The target is a DUF3052 domain-containing protein from Actinomycetota, possibly one domain of a longer chain. Its binding site spans strands and neighboring helices and loops, where hydrophobic side chains lie among lysines and arginines.

Target sequence: MPDEPDAPSENAAGEKPADNPLHKKLGMRPGASGLVIAPPADDDNPLLPLPESFSVLAGFEDLGSAEGPFDYIHVFARDRGELAELFSQLRDKLAPSGSLWISWIKMSADRRSGGIGGDINENIIRRIALTNAMVDVKIAALDRTWSALKVVRRKH

Starting 68-residue minibinder: SIEEEIRELEERIRILIGTLEEYIRELIEAIERGDPIDVYWASEEIDDVLETLNKTIRQYRIAKRLAQ

Folding the sequences together gives this model.
């Protein structure tokens, strides 16, 4: 049967490094304009190494100056009020067919760490997205600590 | 309440159908351009939306049974 998923990473002339399976699952395309916001420290950041076309903001305070549109935005969220307050700005910085991934700390990891993961879960993110004209279309585990929900612009 | 859940599921289903329709249009356009990379990515987006739509429909069917 025909369709194995084709990764965009086919060799043309020489050997390339193996594709990052997590990047493929998340749709982190080489060459796409990407923005990662508030990731964990590098030793704990499941997205590294990032594609060269991706940039990083350590927190939300520089979001207003980040020039869009981005094909891919990934936010590591820790506070529902902060996420809700900034969500429309995140949406507006997406390219028309862009994807927004919101990561949160899993409940099991939150219990192990004494509740430092904040007050965010899948249902909260889904509700915030719907309020901001976006809809969730995929869920993924990033590692033992982080889960992520993909949201896209709602089509009318 | 179960009634609130049903209403939310119905709304999500409508939204996902609209999203699927737009991605199908994007796939058609990619095929017309003859761009196999764009065809691949459009089909991946369709797969994502369809999987989520099917899960949401399943939740809706369960909620409707519980409400009866």
């Amino acid at each position: 049967m025909p369709d194995e998923p084709d990764a965009p990473s086919e060799n043309a002339a020489g050997e390339k490094p193996a594709d990052n399976p997590l990047h493929k699952k998340l749709g982190m395309r080489p060459g796409a304009s990407g923005l990662v916001i508030a990731p964990p420290a590098d030793d704990d950041n499941p997205l590294l190494p990032l594609p060269e076309s991706f940039s990083v903001l350590a927190g939300f305070e520089d979001l207003g100056s980040a020039e869009g549109p981005f094909d891919y935005i990934h936010v590591f969220a820790r506070d529902r009020g902060e996420l809700a307050e900034l969500f429309s700005q995140l949406r507006d910085k997406l390219a028309p067919s862009g994807s927004l991934w919101i990561s949160w700390i899993k409940m099991s990891a939150d219990r192990r760490s004494g509740g430092i993961g904040g007050d965010i879960n899948e249902n909260i993110i889904r509700r915030i997205a719907l309020t901001n004209a976006m809809v969730d279309v995929k869920i993924a585990a990033l590692d033992r600590t982080w889960s992520a929900l993909k949201v896209v612009r709602r089509k009318h | 309440s179960i009634e609130e859940e049903i209403r939310e599921l119905e709304e999500r289903i409508r939204i996902l159908i609209g999203t699927l329709e737009e991605y199908i249009r994007e796939l058609i356009e990619a095929i017309e351009r003859g761009d196999p990379i764009d065809v691949y990515w459009a089909s991946e987006e369709i797969d994502d939306v369809l999987e989520t739509l099917n899960k949401t429909i399943r939740q809706y069917r369960i909620a409707k049974r519980l409400a009866q």

Two binder helices face the site. Every structure and binding outcome here comes from computation, not experiment. Each design is compared with the template, the best design so far.

Is Asp48Glu a neutral change for binding? No, it is predicted to be highly detrimental. Asp48, on the binder's second helix, forms salt bridges with the target's Lys138 and Lys150. Glutamate keeps the charge but is longer, and the design has no reliable pose, suggesting that reach matters here.

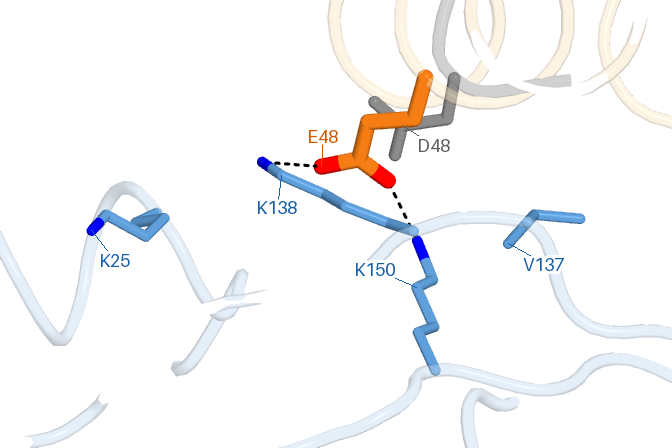
Asp48Glu near target Lys25, Val137, Lys138 and Lys150, with the old side chain gray, the new one orange and target residues blue. Each close-up shows one of several predicted models, with close polar atoms joined by dashes; the description keeps to bonds found in a majority of the models.

Which way does Glu22Val move binding? Neither way, by prediction. Both side chains rest against the target's Lys155 from the first helix, so that contact apparently needs no negative charge. Glu22 stays.

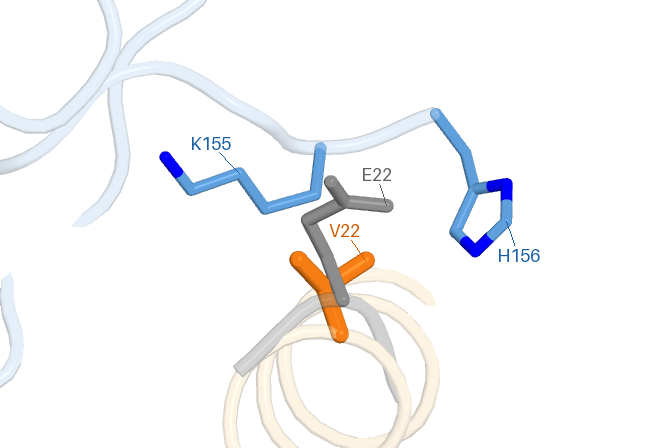
Glu22Val with target Lys155 and His156.

Does Thr52His make a stronger binder, a weaker one, or no difference? A much stronger one, as modelled. On the second helix, threonine packs against the target's Val137 and hydrogen-bonds to its backbone. Histidine instead hydrogen-bonds to the backbone and side chain of target Asp136 and lies across Asp136, Val137 and Lys138. Its larger polar ring seems well suited to this strand.

Elsewhere, binder Tyr40 gains a hydrogen bond to target Lys24, while binder Glu26 loses its bond to Ser97, and Glu45 and Asp48 lose their salt bridges to Lys150. This design becomes the template.

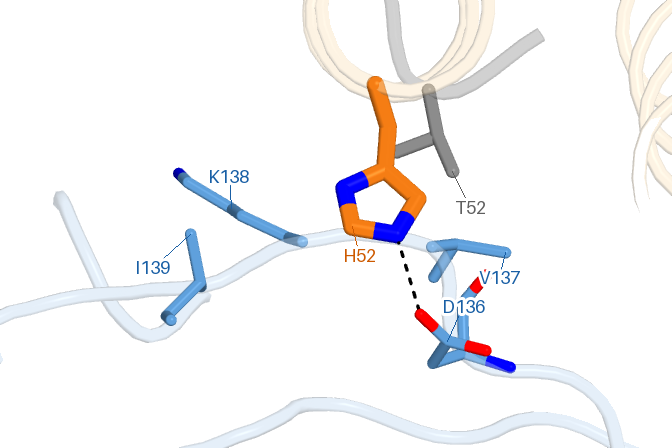
Thr52His with target Asp136, Val137, Lys138 and Ile139.

How does Asp48Ile affect binding? The predicted impact is strongly negative. Isoleucine cannot replace aspartate's salt bridge to the target's Lys138, and no dependable pose emerges. A branched hydrocarbon is probably a poor partner for this charged spot.

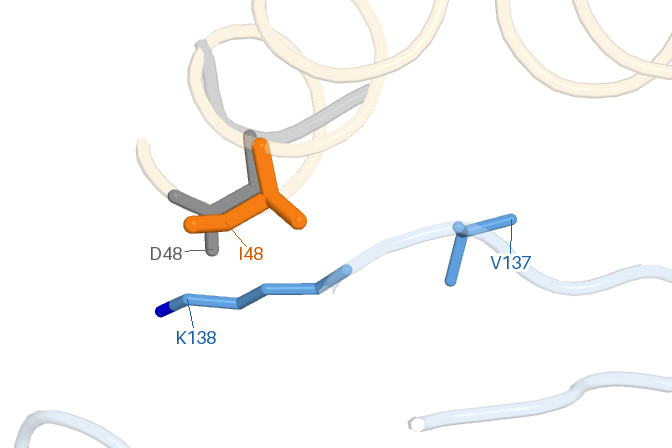
Asp48Ile, laid onto the earlier design's pose, with target Val137 and Lys138.

Are Ile15Gly, Thr19Tyr and Glu22Tyr neutral together? No, they are predicted to be beneficial. All lie on the first helix. Glycine gives up most of isoleucine's packing on the target's Val135 and Arg154. Tyr19 settles against Val137, Val152 and Lys155, where threonine only grazed the nearby valines. Tyr22 keeps the Lys155 contact and adds a hydrogen bond to Ser97.

Binder Glu11 also gains contact with target Leu130 and Glu45 recovers its bridge to Lys150, while Val49 leaves Val137. The rings may fill the surface better, but no single replacement can take the credit. All three enter the template.

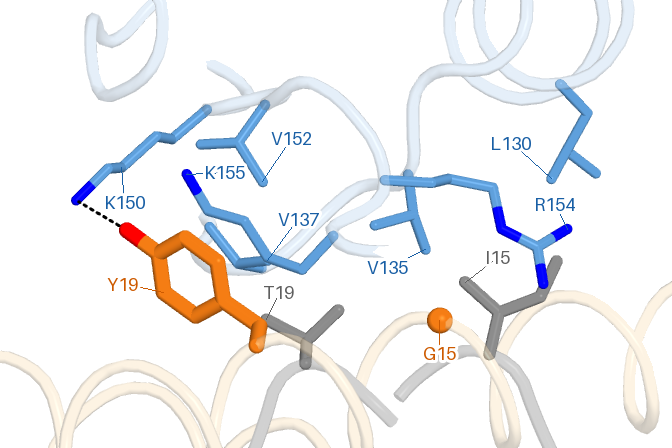
Thr19Tyr and Ile15Gly with target Leu130, Val135, Val137, Lys150, Val152, Arg154 and Lys155.

In which direction does Arg14Glu shift binding? The prediction shows no real shift. Either side chain, on the first helix, only brushes the target's Arg154, perhaps too lightly for the charge reversal to matter. Arg14 stays.

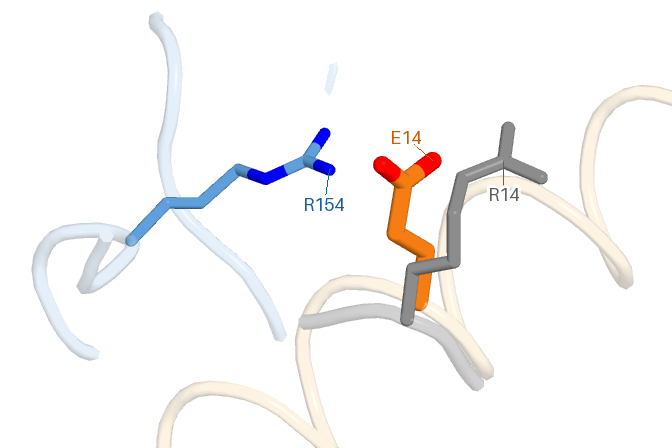
Arg14Glu with target Arg154.

Where does the combination of Arg12His, Tyr19Leu and Ile37Phe belong: stronger, weaker or unchanged? Unchanged, as computed. Binder Arg12 forms a salt bridge with target Asp136 but sits near the like-charged Arg126, whereas histidine hydrogen-bonds to both. Leu19 keeps Val152 and Lys155 and trades Val137 for Val135. Phe37, on the second helix, loses isoleucine's contact with target Ala13.

The pose shifts, bringing in a salt bridge from binder Lys55 to target Glu122 and breaking Tyr22's bond to Ser97, among other changes. Gains and losses may cancel, and the template stands.

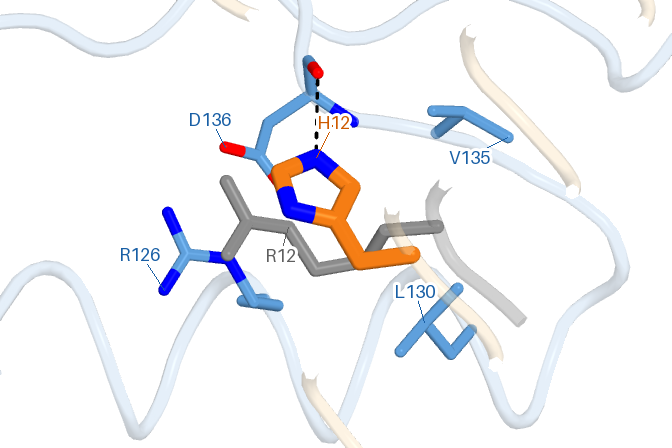
Arg12His with target Arg126, Leu130, Val135 and Asp136.

What is the impact of Tyr22Phe? Negative, according to the prediction. The ring still lies against the target's Lys155, but without a hydroxyl it cannot hydrogen-bond to Ser97. That bond likely contributes in this template, which keeps its tyrosine.

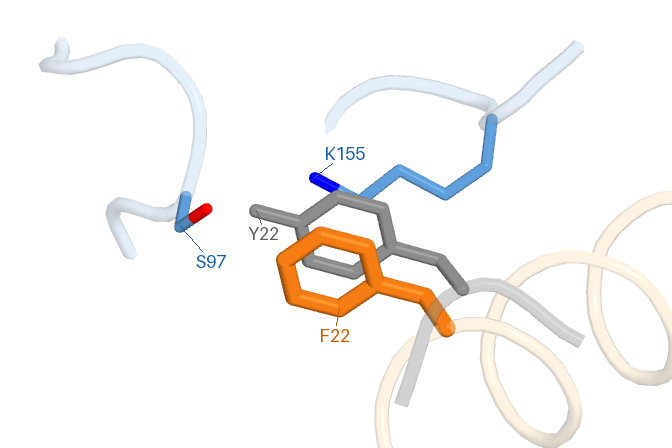
Tyr22Phe with target Ser97 and Lys155.

Is Tyr40Val neutral? No, predicted binding is far weaker. From the second helix, tyrosine hydrogen-bonds to the target's Lys24, while the short, nonpolar valine makes no lasting contact. A new salt bridge from binder Glu44 to Lys24 evidently does not compensate. Tyr40 stays.

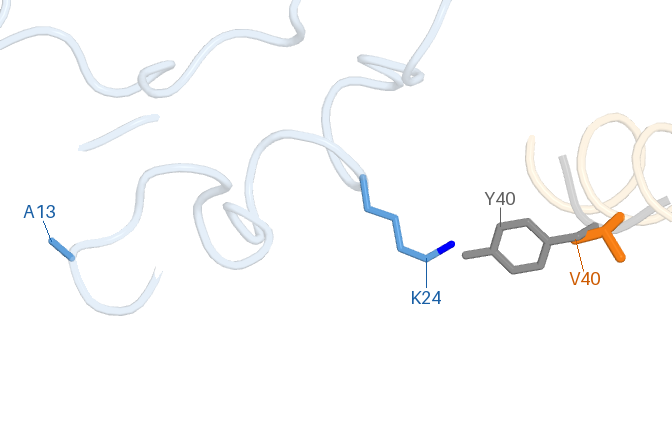
Tyr40Val with target Ala13 and Lys24.

Does binding move up or down with Asp48Asn? Down, in the model. Asparagine is about aspartate's size and still packs against the target's Lys138, but the salt bridge becomes a hydrogen bond. Taken with the glutamate and isoleucine designs, this suggests that both charge and short length matter, so Asp48 stays.

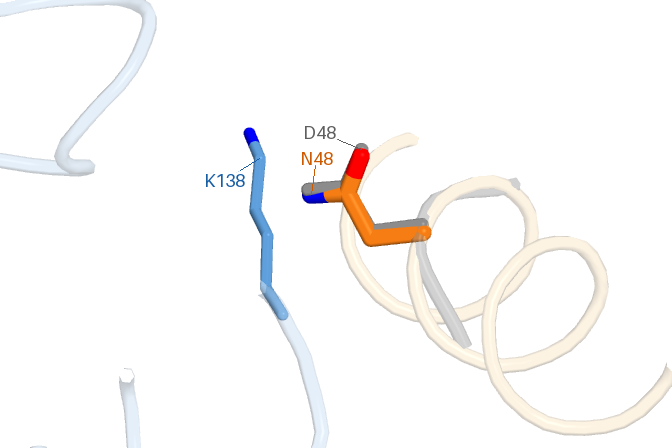
Asp48Asn with target Lys138.

Is the Glu8Phe design stronger, weaker or much the same? It is predicted to be stronger. Early in the first helix, glutamate forms a salt bridge with the target's Arg127 and touches Leu130. Phenylalanine packs against Arg126, Arg127 and Leu130, plausibly because a flat ring suits both leucine and the long arginine side chains. Binder Glu5 takes over the bridge to Arg127, and Phe8 joins the template.

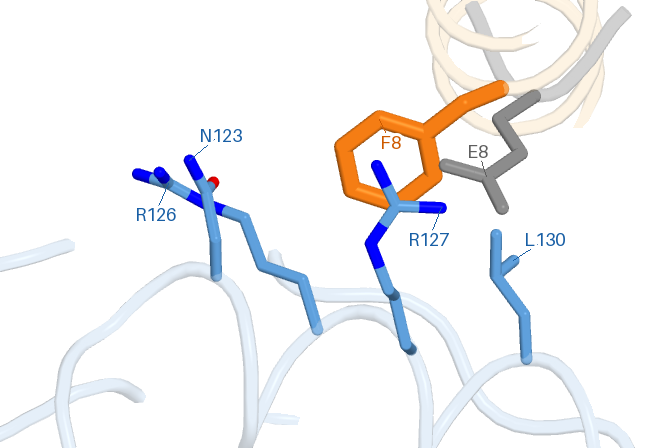
Glu8Phe with target Asn123, Arg126, Arg127 and Leu130.

How much does Ala42Thr influence binding? Negligibly, by prediction. Neither residue makes steady contact with the target from this second-helix position, so the added hydroxyl has no partner there. The template keeps alanine.

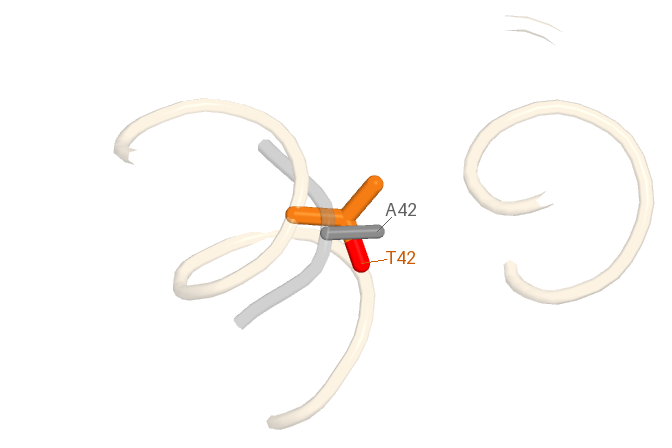
Ala42Thr, with no target residue close enough to draw.

Is Arg25Asn a neutral replacement? Yes, it is modelled as neutral. This first-helix position has no lasting hold on the target before or after, so losing its charge seems to cost little. Arg25 stays.

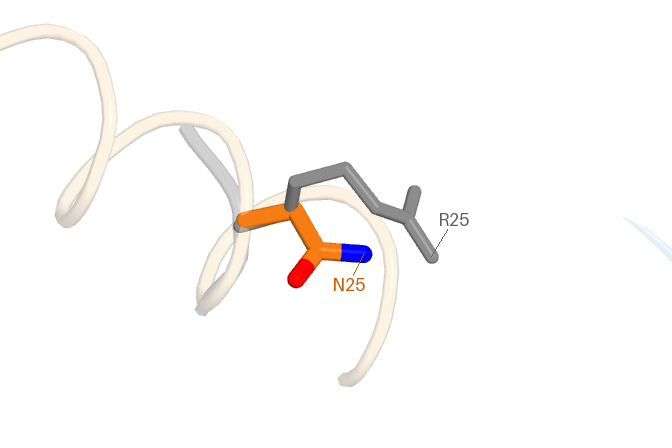
Arg25Asn, with no target residue near enough to show.

Which way do Arg14Glu, Ile31Val and Ala42Thr take binding together? Predicted binding holds level. In this template, binder Arg14 is close to the target's like-charged Arg154, and glutamate turns that into a salt bridge. Positions 31 and 42 remain out of steady contact. The contacts do not explain why the better charge pairing brings no gain, and none of the three is kept.

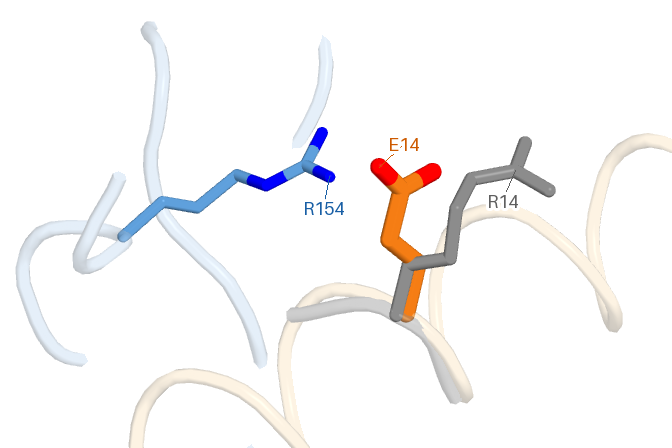
Arg14Glu with target Arg154.

Does Glu32Lys count as stronger, weaker or unchanged? Unchanged, in the calculation. The charge flips on the first helix, but neither side chain consistently touches the target. Glu32 is retained.

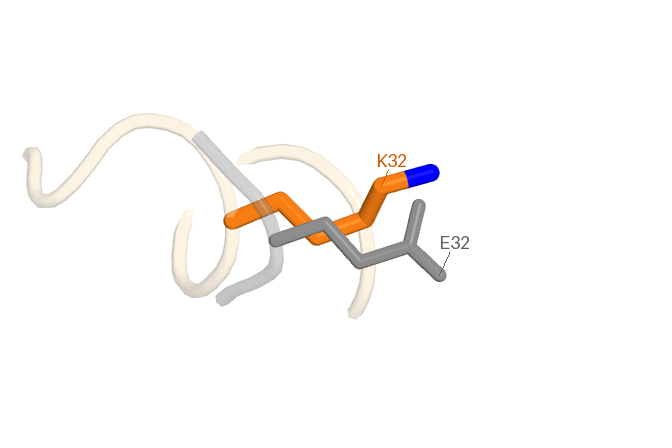
Glu32Lys, with no target residue in drawing range.

What effect does Ser43Ala have on binding? Little or none is expected. Serine and alanine both lack a stable target contact at this second-helix position, so removing the hydroxyl breaks no bond across the interface. Serine stays.

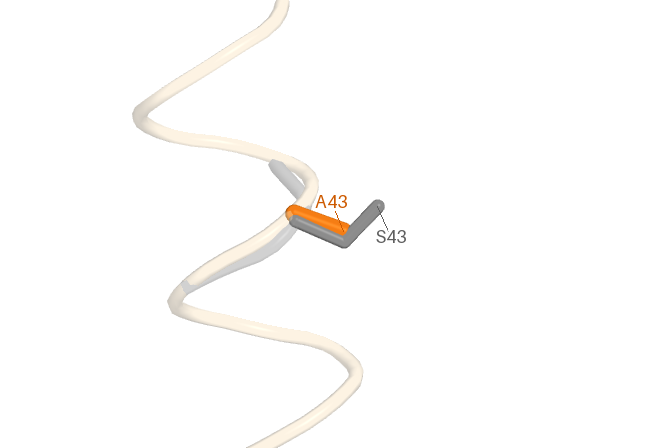
Ser43Ala, with no target residue close enough to show.

Are Leu16Ser, Val39Ala and Ala42Thr neutral as a set? No, they are predicted to be detrimental. Leu16, on the first helix, packs against the target's Val137, while the small, polar serine only skims Val135, Asp136 and Val137. Positions 39 and 42 make no steady contact, and Ala42Thr alone was neutral. Lost leucine packing is the likeliest cause, though Val39Ala could affect the binder's own fold. The template stands.

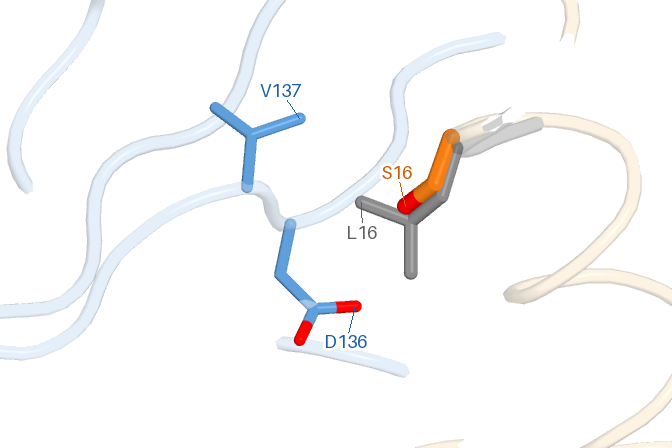
Leu16Ser with target Asp136 and Val137.

The best design overall carries Glu8Phe, Ile15Gly, Thr19Tyr, Glu22Tyr and Thr52His. It has a confidently modelled interface and is predicted to bind far better than the start.

Final sequence: SIEEEIRFLEERIRGLIGYLEYYIRELIEAIERGDPIDVYWASEEIDDVLEHLNKTIRQYRIAKRLAQ

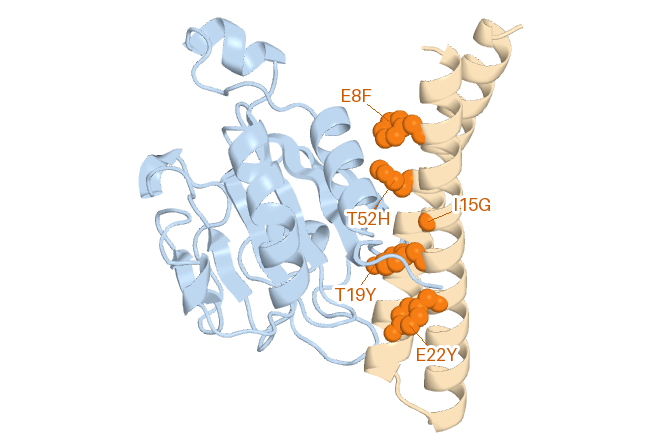
The final complex, with the target pale blue, the binder pale orange and side chains that differ from the start as orange spheres.

What does this target want from a binder? On the first helix, the predictions favor an aromatic ring at position 8 against the target's Arg126, Arg127 and Leu130, and tyrosine at 22, whose hydroxyl reaches Ser97. They also appear to favor large side chains at 16 and 19 over the target's strand valines, though those positions changed only alongside others.

On the second helix, they favor histidine at 52 against target Asp136 and a short, negative aspartate at 48 beside Lys138. Tyrosine at 40 is also preferred to valine, although its bond to Lys24 is not among the final model's contacts. Binder Glu5, Glu11, Arg12 and Glu45 add salt bridges to Arg127, Arg154, Asp136 and Lys150, respectively.

The predictions argue against lengthening or neutralizing Asp48, removing Tyr22's hydroxyl, and shrinking Tyr40 or, less certainly, Leu16. They show no benefit from reversing the charge at 14, or from the replacements tried at 25, 31, 32, 42 and 43, which make no steady contact with the target.